The target is acidic phospholipase A2 from Notechis scutatus scutatus.

Target sequence: NVAQFDNMIECANYGSRPSWHYMEYGCYCGKEGSGTPVDELDRCCKAHDDCYTEAEKRRCHPKFSAYSWKCGSDGPTCDPETGCKRTVCDCDATAAKCFAKAPFNQANWNIDTETHCQ

Starting nanobody (VHH), numbered sequentially along the chain: EVQLVESGGGVVQPGGSLRLSCAASGFPKKPRVFYWYRQAAGIERELIAYIRIRKFRAYVDSVKGRFTISRDNSENTMYLQMNSLRAEDTGLYYCARWETKEPKEENVFPTEEHWGQGTLVTVSS

Modelled complex:
Amino acid sequence: NVAQFDNMIECANYGSRPSWHYMEYGCYCGKEGSGTPVDELDRCCKAHDDCYTEAEKRRCHPKFSAYSWKCGSDGPTCDPETGCKRTVCDCDATAAKCFAKAPFNQANWNIDTETHCQ
Amino acid sequence: EVQLVESGGGVVQPGGSLRLSCAASGFPKKPRVFYWYRQAAGIERELIAYIRIRKFRAYVDSVKGRFTISRDNSENTMYLQMNSLRAEDTGLYYCARWETKEPKEENVFPTEEHWGQGTLVTVSS
Repeated sequence: NVAQFDNMIECANYGSRPSWHYMEYGCYCGKEGSGTPVDELDRCCKAHDDCYTEAEKRRCHPKFSAYSWKCGSDGPTCDPETGCKRTVCDCDATAAKCFAKAPFNQANWNIDTETHCQ
Repeated sequence: EVQLVESGGGVVQPGGSLRLSCAASGFPKKPRVFYWYRQAAGIERELIAYIRIRKFRAYVDSVKGRFTISRDNSENTMYLQMNSLRAEDTGLYYCARWETKEPKEENVFPTEEHWGQGTLVTVSS
């Protein structure tokens, strides 16, 4: 669920950036988005949105379904599970690692989506 | 000391309303994200709503349109307005927040979960 994803984000970046920085970024981060992603981090967010969409087609509930994961020395790790729990966990872990690698550009935080995300 | 204190629970008839509060104190940083969970008898706690940075709110489908989460920044208090209550909404309601703690071991970043004691909501005729 989204509470677990928030913790994964901070696990992947070793606490260097709080998860809420990713809630108002670019065209896709922290929102359903549109348009061309503005940078690498925004592309991570779009991929995560797409991953959730595919999970929802399988009747999963990615925002509110709990899964099992651990924060390891190499970042977030999904426990051995199957079905929706593993599918959603993989979506979140992949995105958290993607966020940790992507540059954070302050100019893309809280942009005007009406003008930049068409 | 970090504390989360829920209040506002009670007994209501179906179709009634309650407003729950969650007061957060003792956190070293201003809380940015709050969660509401509920627990019916014999079931694990389920996440039902959350709020991030005052602007973003989300709800599980079973409560969407009936429950509204809000936050009072001046007091670090979160609210859950529950309308059109149903028997299946009966349960113990918790607010929650978690923090990433300082690492105890190299490259291990423990997360500490903070929960209140819960406030009981009973919806019955």

Every structure and binding effect described here was computed, not measured.

## Trial 1: Positions 32 and 109

p.Arg32Tyr/p.Phe109Leu on the binder: predicted binding rose over the starting design, which could not be placed reliably on the target. In CDR1, Tyr32 hydrogen-bonded to target Ser19 and lay against target Trp20, while Leu109 in CDR3 only grazed target Trp69. Tyrosine's hydroxyl and ring plausibly suited this polar and aromatic patch, though either replacement could have driven the gain. Both were kept.

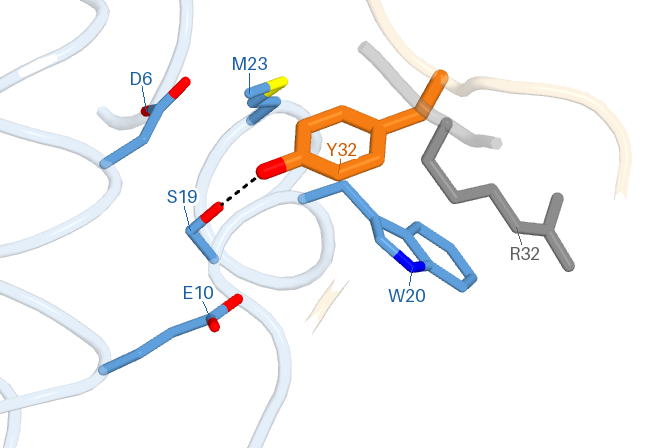
p.Arg32Tyr, with the old side chain gray, the new one orange, and target Asp6, Glu10, Ser19, Trp20 and Met23 blue. The close-ups each come from a single predicted structure, whose polar contacts are dashed; the text goes by what most predictions agree on, which may be fewer bonds.

## Trial 2: Positions 52 and 103

With p.Arg52Ile/p.Pro103Tyr, the binder was expected to bind much like the best design so far. Arg52 in CDR2 had formed a salt bridge with target Asp6 and rested on target Met23; isoleucine merely brushed the methionine. Tyr103, like proline, met target Tyr14. The pose shifted, and new contacts with target Trp20, Glu24 and Ser73 may have offset the lost bridge. Neither replacement was kept.

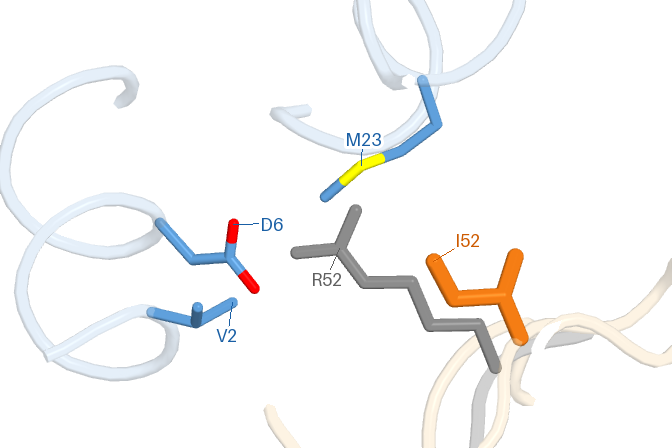
p.Arg52Ile with target Val2, Asp6 and Met23.

## Trial 3: Positions 59 and 101

The modelled complex bearing p.Tyr59Thr/p.Lys101Leu was about as tight as with the best design so far. Binder residue 59 still skimmed target Phe64, and residue 101 had no lasting contact in either form. A shifted pose gave binder Lys55 a salt bridge to target Glu24, without net benefit. The pair was dropped.

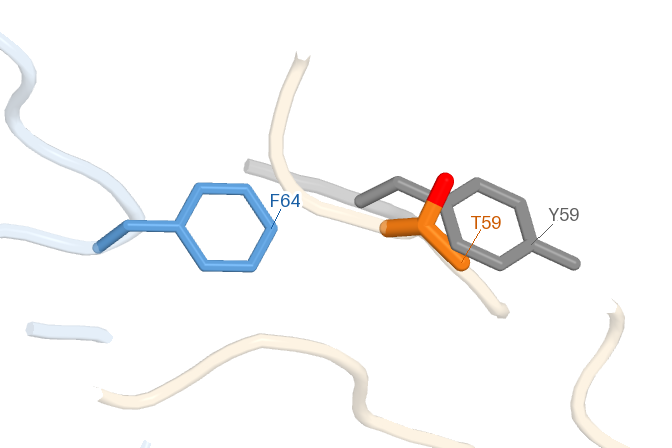
p.Tyr59Thr with target Phe64.

## Trial 4: Positions 52 and 110

In the prediction, p.Arg52Phe/p.Pro110Leu made binding weaker than in the best design so far, and no dependable pose remained. Phenylalanine could not reproduce arginine's salt bridge to target Asp6, and its rigid ring may have fitted poorly. Binder Pro110 had made no stable contact, but its replacement could also have mattered. Both were discarded.

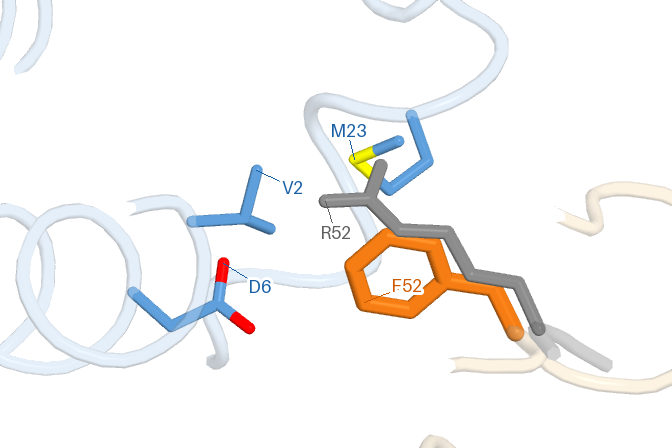
p.Arg52Phe with target Val2, Asp6 and Met23.

## Trial 5: Positions 100 and 110

p.Thr100Gly/p.Pro110Glu on the binder: computed binding fell below the best design so far, and the placement became uncertain. Binder Thr100 had hydrogen-bonded to target Glu10 and nestled against it and target Pro18. Glycine removed that side chain, and together with the loss of proline it may have loosened CDR3. Neither replacement was retained.

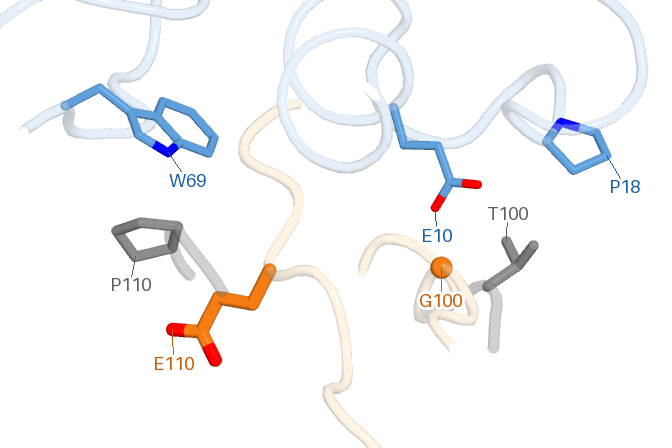
p.Thr100Gly/p.Pro110Glu with target Glu10, Pro18 and Trp69.

## Trial 6: Position 113

With p.Glu113Ile, the binder was predicted to bind about as well as the best design so far. Binder Glu113 had no persistent target partner, and the variant could not be positioned with confidence, so contacts offered little explanation. It was set aside.

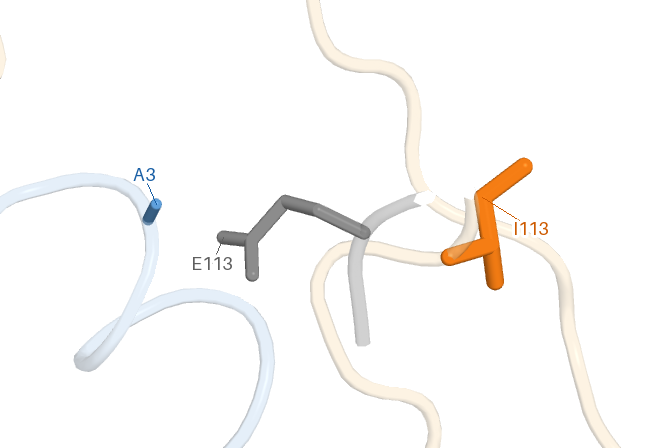
p.Glu113Ile with target Ala3.

## Trial 7: Positions 52 and 110

The complex bearing p.Arg52Tyr/p.Pro110Glu was predicted to be looser than with the best design so far, and its geometry was unresolved. An aromatic ring again displaced the arginine that had engaged target Asp6 and Met23. Poor fit there was a plausible cause, but binder Glu110 had also featured in an earlier setback. The pair was rejected.

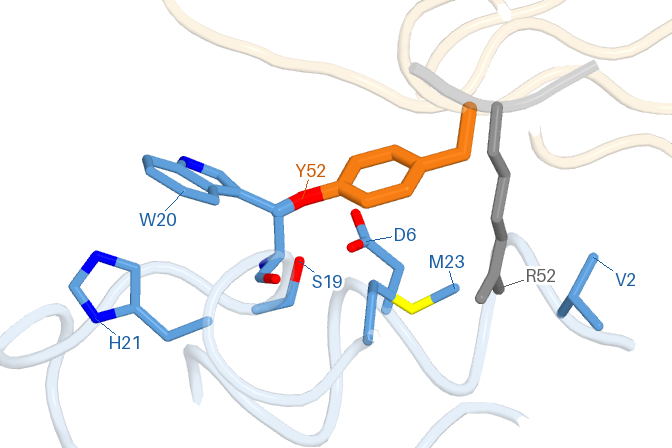
p.Arg52Tyr with target Val2, Asp6, Ser19, Trp20, His21 and Met23.

## Trial 8: Positions 59 and 98

As modelled, p.Tyr59Glu/p.Trp98Ser weakened binding relative to the best design so far and left no trustworthy pose. Binder Trp98 had covered target Asp6 and Asn7, a surface serine was probably too small to span. Binder Tyr59 had scarcely reached target Phe64, although a charge near that ring may also have been costly. Neither replacement was kept.

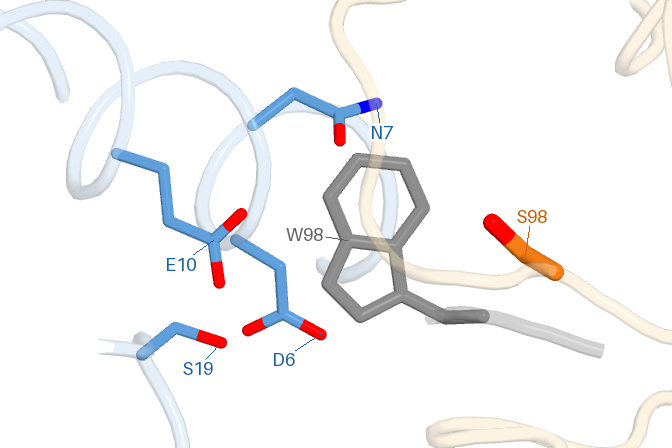
p.Trp98Ser with target Asp6, Asn7, Glu10 and Ser19.

## Trial 9: Positions 59 and 110

p.Tyr59Ile/p.Pro110Leu on the binder: predicted binding edged slightly above the best design so far. Ile59 stayed at the fringe of target Phe64, whereas Leu110 settled against target Gly15, which proline had not engaged. Binder Phe56 also met target Glu24, and binder Asn107 met target Ser73. This added packing may explain the small gain, and both replacements were carried forward.

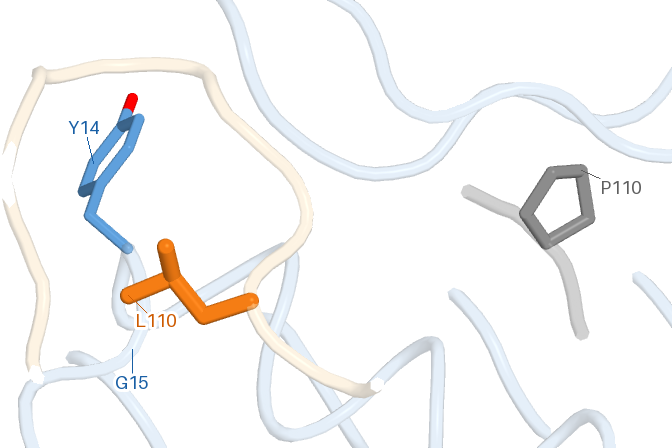
p.Pro110Leu with target Tyr14 and Gly15, the old binder overlaid on the new pose.

## Trial 10: Position 109

With p.Leu109Val, the binder was expected to hold the target much as the best design so far did. Leucine had touched target Cys11; valine reached target Tyr14 as well. Binder Tyr32 gained a hydrogen bond to target Glu10, but packing was lost at target Phe64 and Ser73. Either aliphatic side chain seemed acceptable, and leucine stayed.

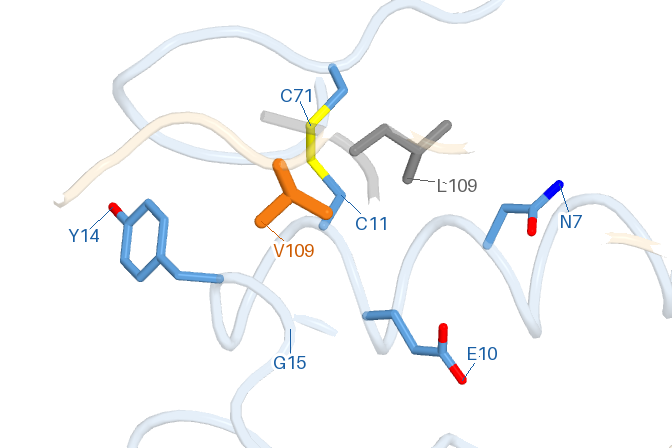
p.Leu109Val with target Asn7, Glu10, Cys11, Tyr14, Gly15 and Cys71.

## Trial 11: Positions 105 and 112

The computed complex bearing p.Glu105Tyr/p.Glu112Ile was looser than with the best design so far. Neither position engaged the target steadily before or after, so the effect was presumably indirect. Binder Thr100 lost its hydrogen bond to target Glu10, and packing was lost at target Ala3 and Phe64. New contacts with target Pro18 and Glu24 apparently failed to compensate. Both glutamates stayed.

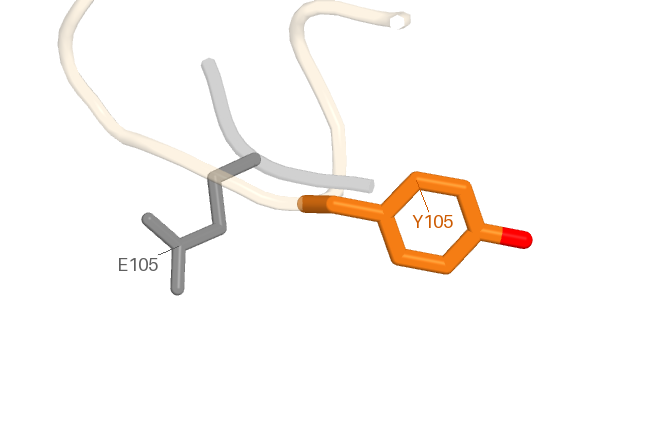
p.Glu105Tyr, the old binder overlaid on the new pose, with no target residue near enough to draw.

## Trial 12: Positions 100 and 107

On this prediction, p.Thr100Asn/p.Asn107Met made binding weaker than in the best design so far. Asn100 leaned on target Pro18 but lacked threonine's hydrogen bond to target Glu10. Residue 107 left target Ser73 for Gly15, Ser16 and Pro18, while binder Lys30 and Pro31 took over from Tyr32 against target Trp20. The missing hydrogen bond may have outweighed the new packing. The pair was dropped.

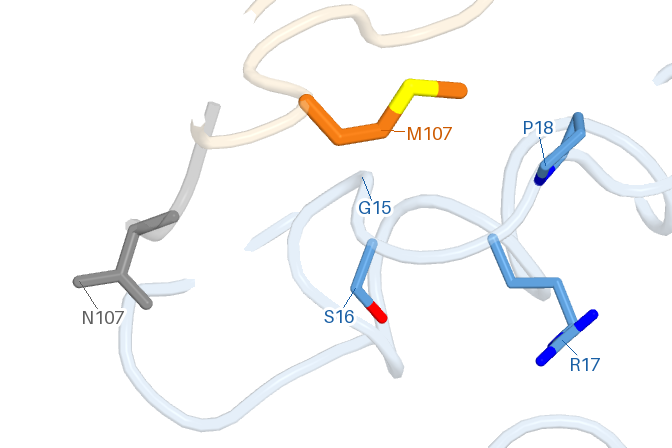
p.Asn107Met with target Gly15, Ser16, Arg17 and Pro18, the old binder overlaid on the new pose.

## Trial 13: Positions 52 and 111

p.Arg52Gly/p.Thr111Asp on the binder: modelled binding rose above the best design so far. Glycine gave up arginine's contacts with target Asp6 and Met23, and aspartate lost threonine's faint touch on target Asn7 and Glu10. The pose shifted, however, bringing binder Pro31, Val33 and Tyr35 against target Trp20, Met23 and Val2, respectively. Removing bulk may have allowed this reseating, though the replacements were not tested separately. Both were kept.

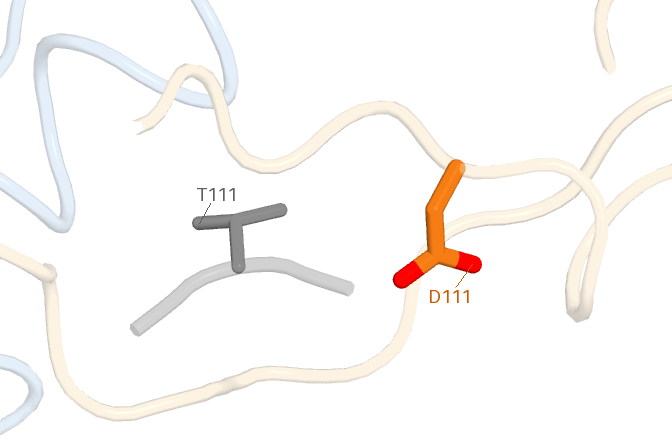
p.Thr111Asp, the old binder overlaid on the new pose, with no target residue within drawing range.

## Trial 14: Positions 53 and 103

With p.Ile53Pro/p.Pro103Ser, the binder was predicted to bind about as avidly as the best design so far. Ile53 had rested on target Met23 and Glu24, whereas proline only grazed the latter, and Ser103 let go of target Tyr14. Binder Arg54 gained a salt bridge and a backbone hydrogen bond to target Glu24, perhaps balancing the losses. Neither replacement was adopted.

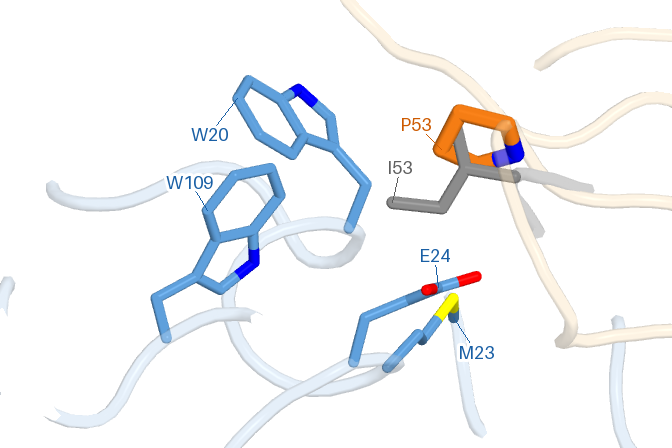
p.Ile53Pro with target Trp20, Met23, Glu24 and Trp109.

## Trial 15: Position 106

The complex bearing p.Glu106Asp was computed to be tighter than with the best design so far. Glutamate had brushed target Cys71, while the shorter aspartate had no regular partner. Binder Trp98 gained a hydrogen bond to the backbone of target Ala3, and binder Leu109 closed onto target Glu10 and Cys11, suggesting an indirect benefit through CDR3 shape. The replacement was kept.

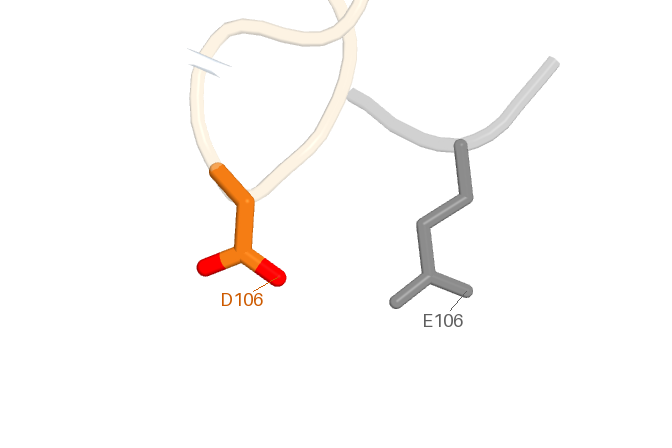
p.Glu106Asp, the old binder overlaid on the new pose, with no target residue close enough to show.

## Trial 16: Position 52

In the prediction, p.Gly52Tyr made binding far weaker than in the best design so far. Unlike glycine, tyrosine hydrogen-bonded to target Asp6 and pressed on target Met23. Yet the pose shifted and, despite other new contacts, binder Val33 left target Met23 and binder Lys55 lost its backbone hydrogen bond to target Glu24. The ring probably prevented a better overall fit. Glycine stayed.

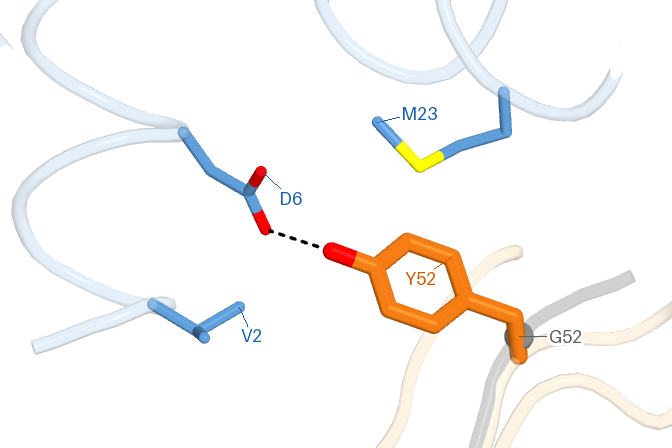
p.Gly52Tyr with target Val2, Asp6 and Met23.

## What the predictions favored

The best design overall came from trial 15: EVQLVESGGGVVQPGGSLRLSCAASGFPKKPYVFYWYRQAAGIERELIAYIGIRKFRAIVDSVKGRFTISRDNSENTMYLQMNSLRAEDTGLYYCARWETKEPKEDNVLLDEEHWGQGTLVTVSS

It carried p.Arg32Tyr/p.Arg52Gly/p.Tyr59Ile/p.Glu106Asp/p.Phe109Leu/p.Pro110Leu/p.Thr111Asp. Its predicted binding was far better than at the start, with moderate confidence in the interface.

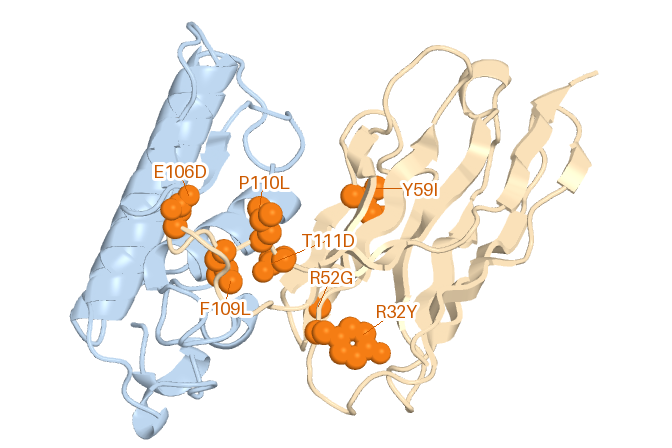
The final complex, target pale blue and binder pale orange, with side chains that differ from the start as orange spheres.

Along the target's N-terminal helix, the predictions favored aromatic binder residues able to donate hydrogen bonds: Tyr35 at target Asp6, and Trp98 across target Ala3, Asp6 and Asn7. They also favored a small hydroxyl side chain, Thr100, at target Glu10, and an aliphatic residue 109 by target Cys11 and Tyr14. Charge matching seemed less decisive, since binder Asp111 was tolerated near target Asp6 and Glu10.

Elsewhere, the favored interface relied largely on nonpolar side chains. Binder Pro31 met target Trp20, binder Val33 and Phe56 met target Met23, and binder Ile53 met target Glu24 and Trp109. Binder Leu47, Tyr50, Ala58 and Val60 gathered around target Phe64. Hydrogen bonds ran from binder Arg54 to target Asn110 and from binder Lys55 to target Glu24, the latter through backbone.

The predictions favored glycine at binder position 52 and argued most clearly against an aromatic ring there. With less certainty, because the replacements came in pairs, they also argued against giving up binder Trp98 or Thr100, placing glutamate at 110, or exchanging Glu105 and Glu112 together for more hydrophobic residues.